# Reading an antibody interface on the TcpA TIR domain

A phenylalanine sits on a loop of the TIR domain of TcpA, an NAD(+) hydrolase from a Theionarchaea archaeon, with charged residues on either side. Three tyrosines of our starting antibody Fv gather around it.

Target sequence: FEYDVFICHAHEDKEFFVRELAEKLHSKGLRVWYDEFTLSLGDNLRRSIENGLAKSRYGIVVLSKRFFEKEWPQKELDGLVAKEVEGKKVILPVWHGITREEVQSFSSILANRLAASSEKGIDYVVNEILRVL

Starting binder: VH: QVQLVQSGAEVKKPGSSVKVSCKASGGTYDYFYISWVRQAPGQGLEYLGYIESDTGVTNYNEKFKGRVTITADKSTSTAYMELSSLRSEDTAVYYCARYDPGRGKYRPPKMVWGQGTMVTVSS VL: DVVMTQSPLSLPVTLGQPASISCRSSQSLLTIDGELILNWFQQRPGQSPRRLIYKASIRDSGVPDRFSGSGSGTDFTLKISRVEAEDVGVYYCMQSLQFPYTFGQGTKLEIK

Folding the sequences together gives this model.
């Protein structure tokens, strides 16, 4: 793979959280791809995930209030974390500024998936990602 | 257009605390950041920390080692910065600044500053 | 912390002439996606700072086109093509790539 991880995220999260996350993962030796995965209203989530996984071992999806405001089709949202390649789950959810109750309101399947929360700080999120990779 | 109005000037004794408010009006976005920056008389700018408006997540400059606390009250659109254990070298103008990341090229990012709050620490 | 070093610290300029301010960072400000996370601020006498430039070269809303920014990696420049009386003040660069965000020392621009 050309990349170890891609980071799918809402545009609004890029500068303060996602960029720092990407740079910290890169400083740990990972090949990170994220600029082409900055999502706005009307973008295609499924296609973005498929494009990322074509060149990356794993995909990080930053689940935030702004991410859910992009109004993804329910089937794409519910299917997001079930994606597997060679028997491994390849989508790593990160919760950013959002509660379990809020995630549950959009998808019970996402709310039940183990995920790292930025509430514990960005270094915690980095360490949790590194443990999975 | 967002405007930031800060609380008035304060004179404090060494060892006390100060809490500066920063009230935002206008704007239609739920997701933004409030930063705190200070400027000692005749000196440059120094970054204290920030808070994300929707999450309450903070980040503090380690130079202040637990003396700074940044909070926000969404119901009043007001952020606060509290600096404890004041010293004479904490005499400065304290600014808040609001960063709105926008929505890509159609709504570019915006940054707005408060008018500043003079905090004087003297015995 | 990333150290930001400006030069010159004092810049007397004749009205209508160009001005150039340099800023050097102790570490590269280039992101893995090719952006330079360097900001320029103007502080007129007695006023709050105002952002002029972000991402090294993008003018903020309402900033006159006589202001321009450029740079690479660790070396950045703010240029004013023709200095006007309203440009008097102190100019700061700031990196916002690595927390804590840090400012240069400032460059005081004065009219001769």
């Amino acid at each position: 793979f050309e990349y170890d991880v891609f980071i799918c995220h809402a545009h609004e999260d890029k500068e303060f959280f996602v960029r720092e996350l990407a740079e910290k993962l890169h400083s740990k030796g990972l090949r990170v791809w994220y600029d082409e995965f900055t999502l706005s209203l009307g973008d295609n989530l499924r296609r973005s995930i498929e494009n990322g996984l074509a060149k990356s071992r794993y995909g990080i999806v930053v689940l935030s209030k702004r991410f859910f405001e992009k109004e993804w089709p329910q089937k794409e949202l519910d299917g997001l974390v079930a994606k597997e390649v060679e028997g491994k789950k390849v989508i790593l959810p990160v919760w950013h500024g959002i509660t379990r109750e809020e995630v549950q309101s959009f998808s019970s399947i996402l709310a039940n998936r183990l995920a790292a929360s930025s509430e514990k700080g960005i270094d915690y999120v980095v360490n949790e990602i590194l443990r999975v990779l | 257009q967002v405007q930031l109005v800060q609380s008035g000037a304060e004179v404090k004794k060494p060892g006390s605390s100060v809490k500066v408010s920063c009230k935002a009006s206008g704007g239609t976005y739920d997701y933004f950041y409030i930063s705190w920056v200070r400027q000692a008389p005749g000196q440059g700018l120094e970054y204290l920390g920030y808070i994300e408006s929707d999450t309450g997540v903070t980040n503090y400059n380690e130079k202040f080692k637990g003396r700074v606390t940044i909070t926000a009250d969404k119901s009043t659109s007001t952020a606060y910065m509290e600096l404890s254990s004041l010293r004479s070298e904490d005499t400065a103008v304290y600014y808040c600044a609001r960063y709105d990341p926008g929505r890509g090229k159609y709504r570019p990012p915006k940054m707005v500053w408060g008018q500043g709050t003079m905090v004087t620490v003297s015995s | 912390d990333v150290v930001m070093t400006q030069s010159p610290l004092s810049l007397p300029v004749t009205l209508g002439q160009p001005a150039s301010i340099s800023c050097r960072s102790s570490q590269s400000l280039l992101t893995i996606d090719g952006e330079l996370i360097l900001n320029w601020f103007q502080q007129r006498p007695g006023q709050s700072p105002r952002r002029l430039i972000y991402k090294a070269s993008i003018r903020d809303s309402g900033v006159p086109d006589r202001f321009s920014g450029s740079g690479s990696g660790t070396d950045f420049t703010l240029k004013i093509s023709r200095v006007e009386a309203e440009d008097v003040g102190v100019y700061y660069c700031m990196q916002s790539l690595q927390f804590p965000y840090t400012f240069g020392q400032g460059t005081k621009l004065e009219i001769k």

All structures and binding effects here are computed predictions, not laboratory measurements. HC and LC mark the binder's heavy and light chains, and residues without a prefix belong to the target. Numbering runs sequentially along each chain, following no antibody scheme. Each design is made from the parent sequence, meaning the best one so far.

## LC Asp33Lys

LC Asp33, in CDR-L1, forms a salt bridge with Lys14 and lies against Tyr34 and the similarly charged Asp35. Introducing lysine gives a predicted affinity that is severely compromised.

No reliable bound structure emerges. The charge reversal probably turns attraction to Lys14 into repulsion, which nearby Asp35 does not offset.

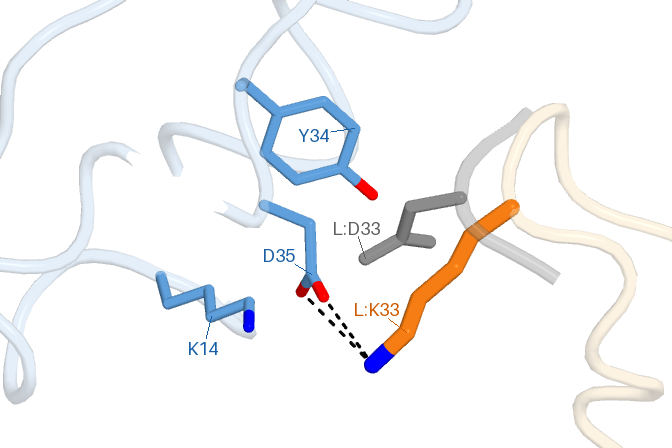
LC Asp33Lys beside Lys14, Tyr34 and Asp35, with the old side chain gray, the new one orange and target residues blue. Throughout, dashed lines are the polar contacts of just the one model drawn; some don't hold up in repeat predictions, and the text doesn't count them.

## LC Glu35Asp

In the same loop, LC Glu35 makes a salt bridge with Arg19. The aspartate variant is predicted to bind about as strongly, and the parent sequence stays.

One carbon shorter, aspartate only grazes Arg19, suggesting that this bridge contributes little.

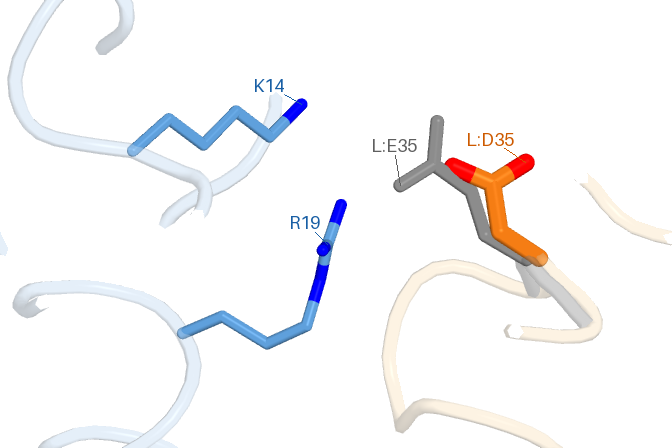
LC Glu35Asp with Lys14 and Arg19.

## HC Tyr33Trp + HC Tyr99Leu

HC Tyr33 in CDR-H1 and HC Tyr99 in CDR-H3 both rest on Phe16, and the latter also touches and hydrogen-bonds to Glu15. Given these two mutations, the binder is expected to bind worse.

Its placement on the target becomes uncertain. Leucine cannot make the side-chain hydrogen bond, and tryptophan may crowd Phe16, but their effects cannot be separated.

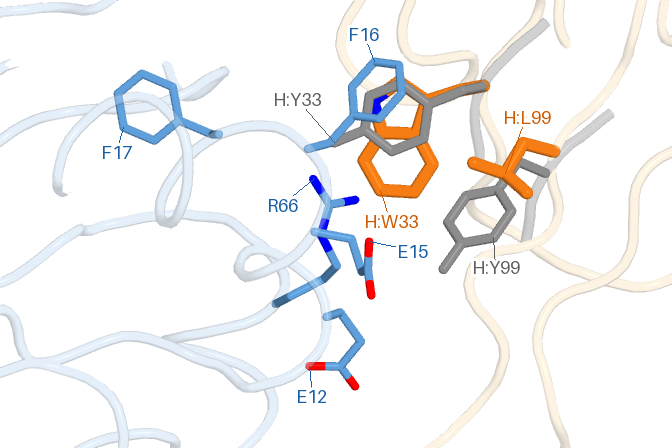
HC Tyr33Trp + HC Tyr99Leu around Glu12, Glu15 and Phe16.

## LC Ile37Arg

LC Ile37, in CDR-L1, leans on Arg19. With arginine here, the design falls far below the parent sequence in the predictions.

There is no dependable complex to inspect. Isoleucine can cushion an arginine's hydrocarbon stem, whereas a second arginine plausibly brings crowding and charge repulsion.

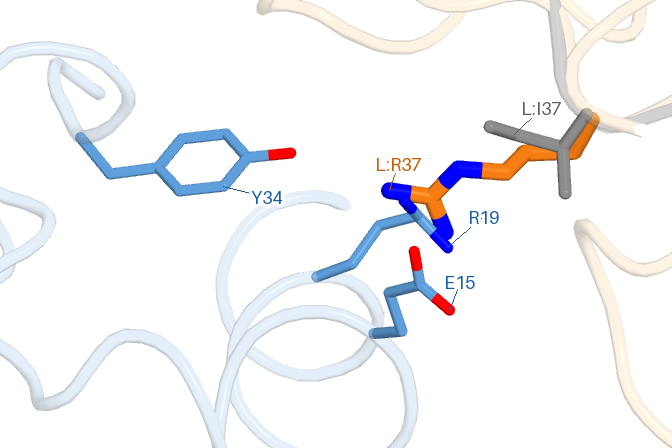
An overlay of LC Ile37Arg near Glu15, Arg19 and Tyr34.

## HC Tyr99Lys

This mutation replaces only the tyrosine that spans Glu15 and Phe16. With lysine introduced, computed affinity falls sharply.

The binding geometry is unresolved. Although lysine could in principle pair with Glu15, a flexible charged chain seems a poor substitute for a ring and hydroxyl that serve both neighbors.

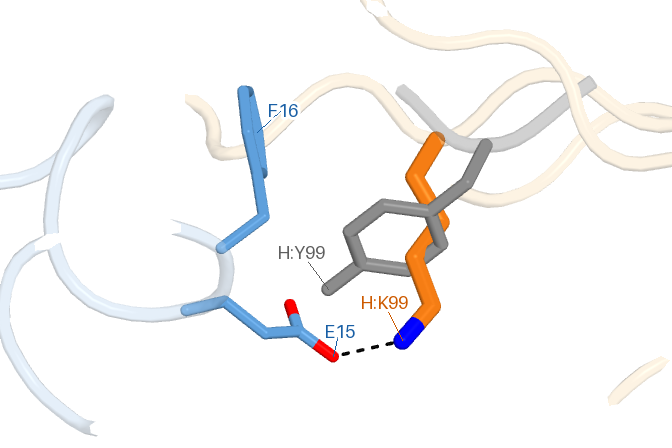
HC Tyr99Lys beside Glu15 and Phe16.

## LC Asp33Glu + LC Glu35Asp

The acids paired with Lys14 and Arg19 now trade lengths. Modelled recognition of the target is about equal to that of the parent sequence, so neither mutation is kept.

LC Glu33 retains the Lys14 bridge and hydrogen-bonds to Tyr34 and the Asp35 backbone, while LC Asp35 loses steady contact. Elsewhere, the HC Gly102 backbone bonds to His11 and LC Ile32 leaves Ala22. Either acid appears acceptable opposite Lys14.

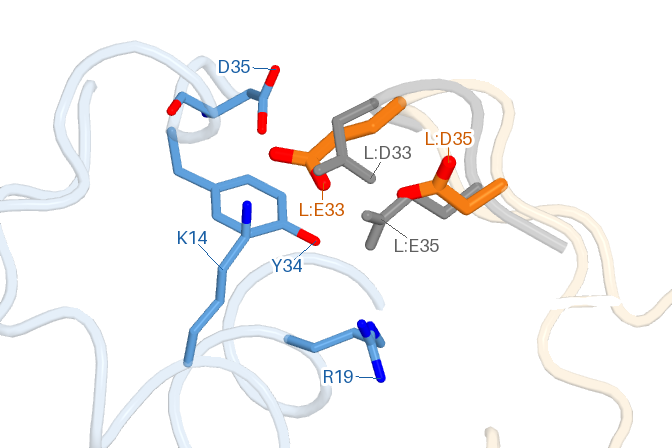
LC Asp33Glu + LC Glu35Asp with Lys14, Arg19, Tyr34 and Asp35.

## HC Tyr33Glu + HC Tyr99Asn

Two of the tyrosines on Phe16 become smaller, polar residues. Together they give a much weaker predicted affinity.

No convincing bound arrangement appears. Removing both rings probably strips Phe16 of cover, and the new acid may be unwelcome near Glu15.

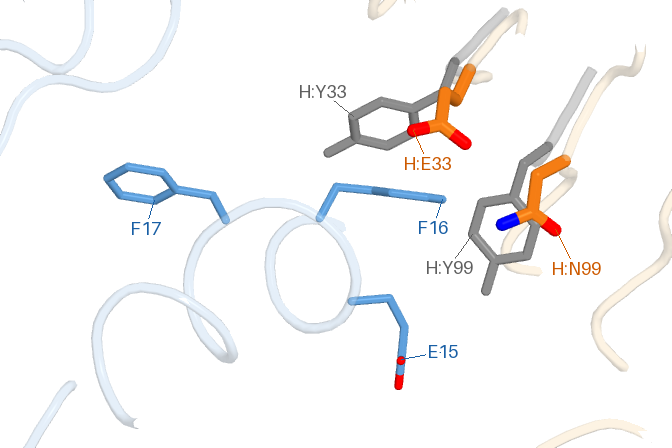
HC Tyr33Glu + HC Tyr99Asn around Glu15, Phe16 and Phe17.

## HC Tyr31Phe + HC Phe32Tyr

In CDR-H1, HC Tyr31 contacts Glu12 and Arg66 and hydrogen-bonds to Asp13, while HC Phe32 has no lasting target contact. The swapped variant is predicted to bind more strongly and becomes the parent sequence.

Both new rings merely brush Arg66, so their contacts do not explain the gain. HC Arg103 is no longer close to Arg66, which may ease repulsion.

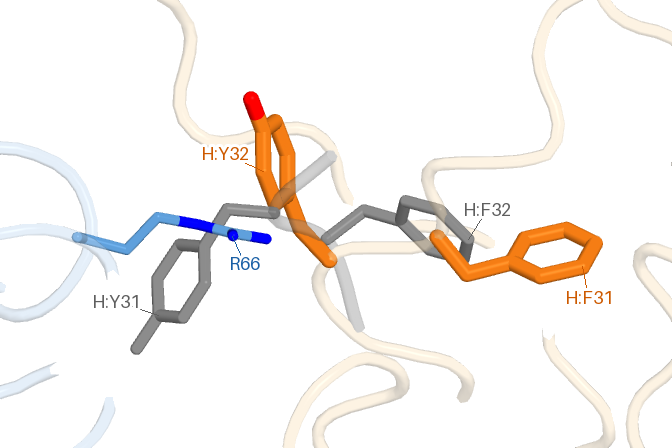
An overlay of HC Tyr31Phe + HC Phe32Tyr beside Arg66.

## LC Asp33His + LC Ile37Tyr

LC Asp33 bridges to Lys14, hydrogen-bonds to Tyr34 and touches Asp35, and LC Ile37 sits against Arg19. Given histidine and tyrosine, the binder is expected to bind far worse.

The modelled complex is too uncertain to read. Losing the negative charge, adding bulk beside Arg19, or both could be responsible.

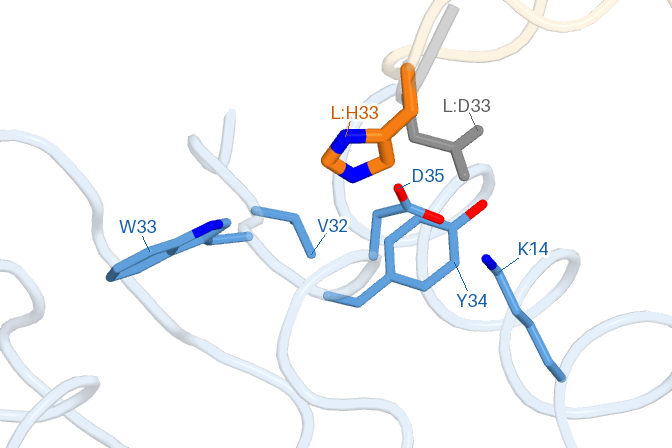
LC Asp33His near Lys14, Tyr34 and Asp35.

## HC Thr55Ser

HC Thr55, in CDR-H2, lies against Gly97. The serine design outperforms the parent sequence in the predictions and is carried forward.

Serine touches the same glycine, leaving the gain unexplained by contacts. Dropping a methyl group may allow an easier fit against the target's backbone.

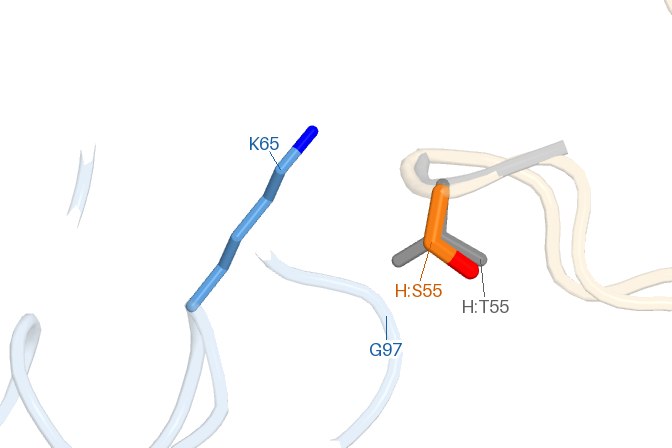
HC Thr55Ser with Lys65 and Gly97.

## HC Gly104Asn

HC Gly104, in CDR-H3, hydrogen-bonds to His11 through its backbone. With asparagine introduced, computed affinity rises, and the mutation is kept.

The backbone bond persists, and neighboring HC Lys105 now settles against His11 and Thr38, bonding to the Thr38 backbone. A salt bridge between HC Glu52 and Arg66 is lost. Replacing flexible glycine may favor a loop shape that presents the lysine to the target.

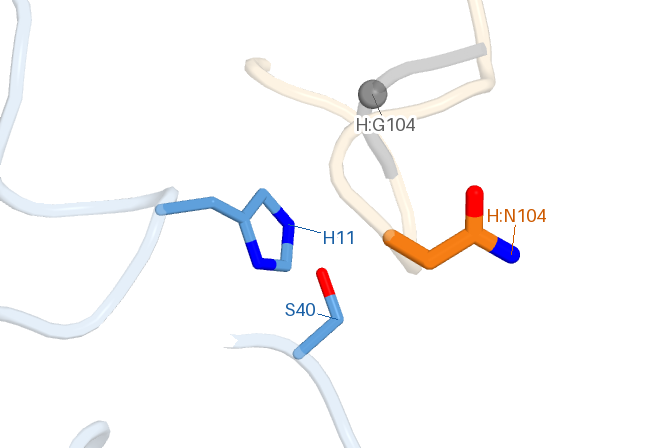
An overlay of HC Gly104Asn near His11 and Ser40.

## HC Asn104Gln + HC Lys105Leu

HC Asn104 holds that backbone bond, while HC Lys105 engages His11, Thr38 and Ser40 and forms a salt bridge with Asp43. In the double variant, predicted recognition is poorer than in the parent sequence.

Glutamine reaches His11 and Thr38 and bonds to Ser40, but leucine finds no stable partner. CDR-L1 also loses a Glu23 contact and a Tyr34 hydrogen bond. The missing Asp43 bridge is a plausible cost, though neither mutation is tested alone.

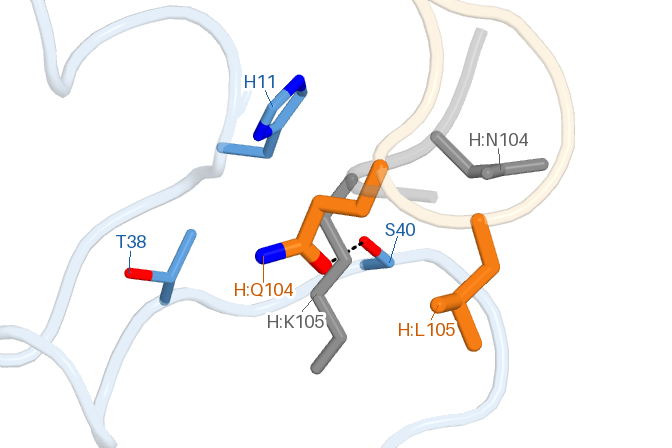
An overlay of HC Asn104Gln + HC Lys105Leu with His11, Thr38 and Ser40.

## HC Glu52Ala + LC Tyr101Arg

HC Glu52, in CDR-H2, hydrogen-bonds to His96 but sits near another acid, Asp13. LC Tyr101, in CDR-L3, touches Phe16. The two mutations give an improved predicted affinity, and both join the parent sequence.

Alanine makes no lasting contact, while arginine keeps the Phe16 packing and adds a salt bridge to Glu15. LC Ser96 also bonds to Glu15, HC Asp54 meets Lys65 and LC Thr31 meets Glu23, although HC Asn104 loses its His11 bond. Removing an acid and adding a base may both suit this acidic stretch.

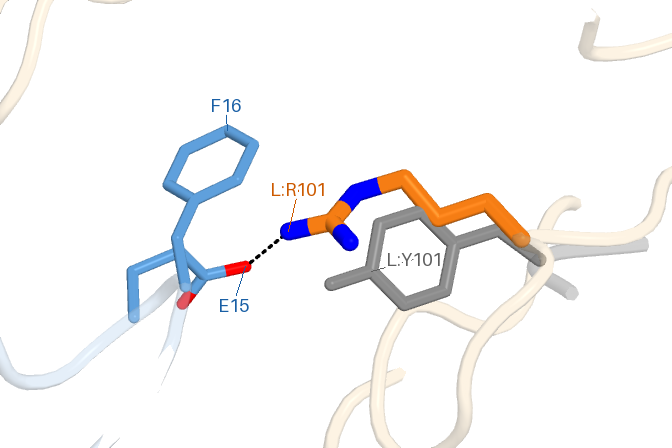
LC Tyr101Arg beside Glu15 and Phe16.

## LC Ile32Lys + LC Ser96Asn

LC Ile32, in CDR-L1, nestles among Ala22, Glu23, His26, Val32 and Tyr34, and LC Ser96, in CDR-L3, bonds to Glu15. This variant is predicted to bind less strongly.

Asparagine preserves the Glu15 bond, but lysine touches only His26, and LC Thr31 leaves Arg19 and Glu23. New contacts elsewhere, including HC Asn59 with Glu20, apparently do not compensate. Lost hydrophobic packing is a likely cause, though the pairing leaves that unproven.

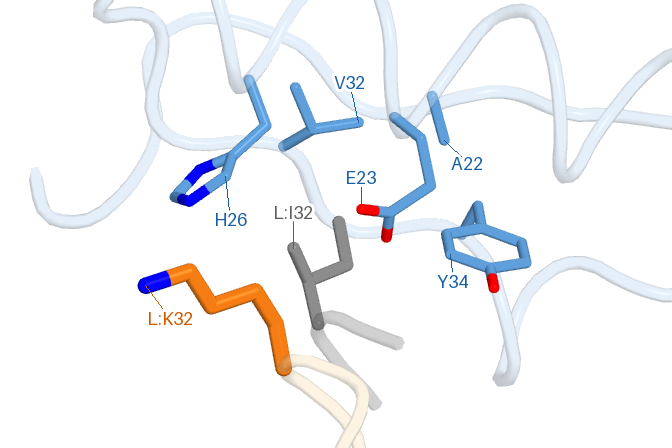
LC Ile32Lys among Ala22, Glu23, His26, Val32 and Tyr34.

## HC Tyr33Met + HC Pro101Thr

HC Tyr33 rests on Phe16 and now bonds to the Glu12 backbone, while HC Pro101, in CDR-H3, presses against Glu12. Given methionine and threonine, the binder is expected to bind worse.

Methionine keeps the Phe16 contact without the hydrogen bond, threonine only skims His11 and Glu12, and LC Ser96 releases Glu15. The missing hydroxyl or a less rigid loop could each contribute.

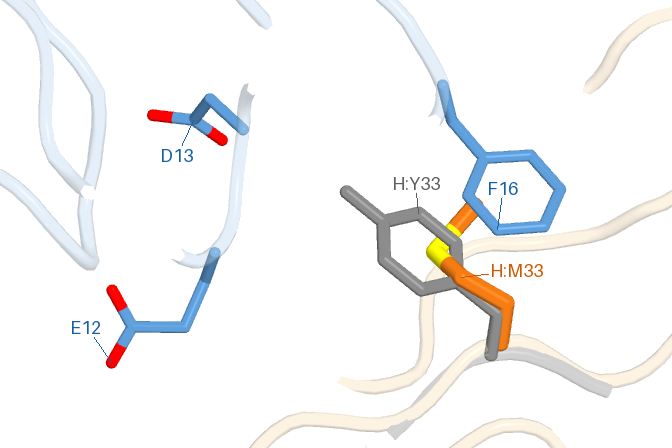
HC Tyr33Met near Glu12, Asp13 and Phe16.

## The resulting sequence

The best design overall is the one made with HC Glu52Ala + LC Tyr101Arg, which also carries HC Tyr31Phe + HC Phe32Tyr + HC Thr55Ser + HC Gly104Asn. Its predicted binding ranks far above the start, and its interface is modelled with confidence.

Final binder: VH: QVQLVQSGAEVKKPGSSVKVSCKASGGTYDFYYISWVRQAPGQGLEYLGYIASDSGVTNYNEKFKGRVTITADKSTSTAYMELSSLRSEDTAVYYCARYDPGRNKYRPPKMVWGQGTMVTVSS VL: DVVMTQSPLSLPVTLGQPASISCRSSQSLLTIDGELILNWFQQRPGQSPRRLIYKASIRDSGVPDRFSGSGSGTDFTLKISRVEAEDVGVYYCMQSLQFPRTFGQGTKLEIK

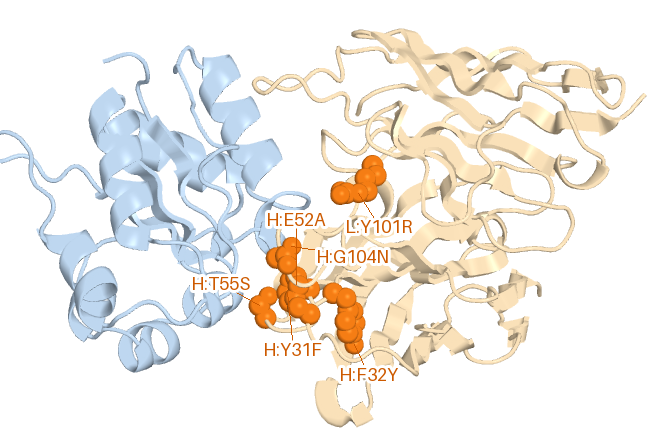
The whole final complex, with the target pale blue, the binder pale orange and side chains that differ from the start as orange spheres.

## What this target wants

At the center, the predictions favor aromatic cover for Phe16, supplied by HC Tyr33, HC Tyr50 and HC Tyr99. They also favor arginine at LC 101, facing Glu15, combined with a small neutral residue at HC 52.

In CDR-L1, they prefer hydrophobic isoleucines at LC 32 and LC 37 and an acid at LC 33, although its Lys14 bridge is absent from the final model. LC 35 tolerates either acid. Around the rim, they favor HC Phe31 together with HC Tyr32, a small serine at HC 55, and HC Asn104 beside an HC Lys105 that reaches Asp43.

They argue against replacing the heavy-chain tyrosines around Phe16 and against positive charge at LC 32, LC 33 or LC 37. On this surface, added charge appears to pay when it meets an opposite charge and preserves the packing already there.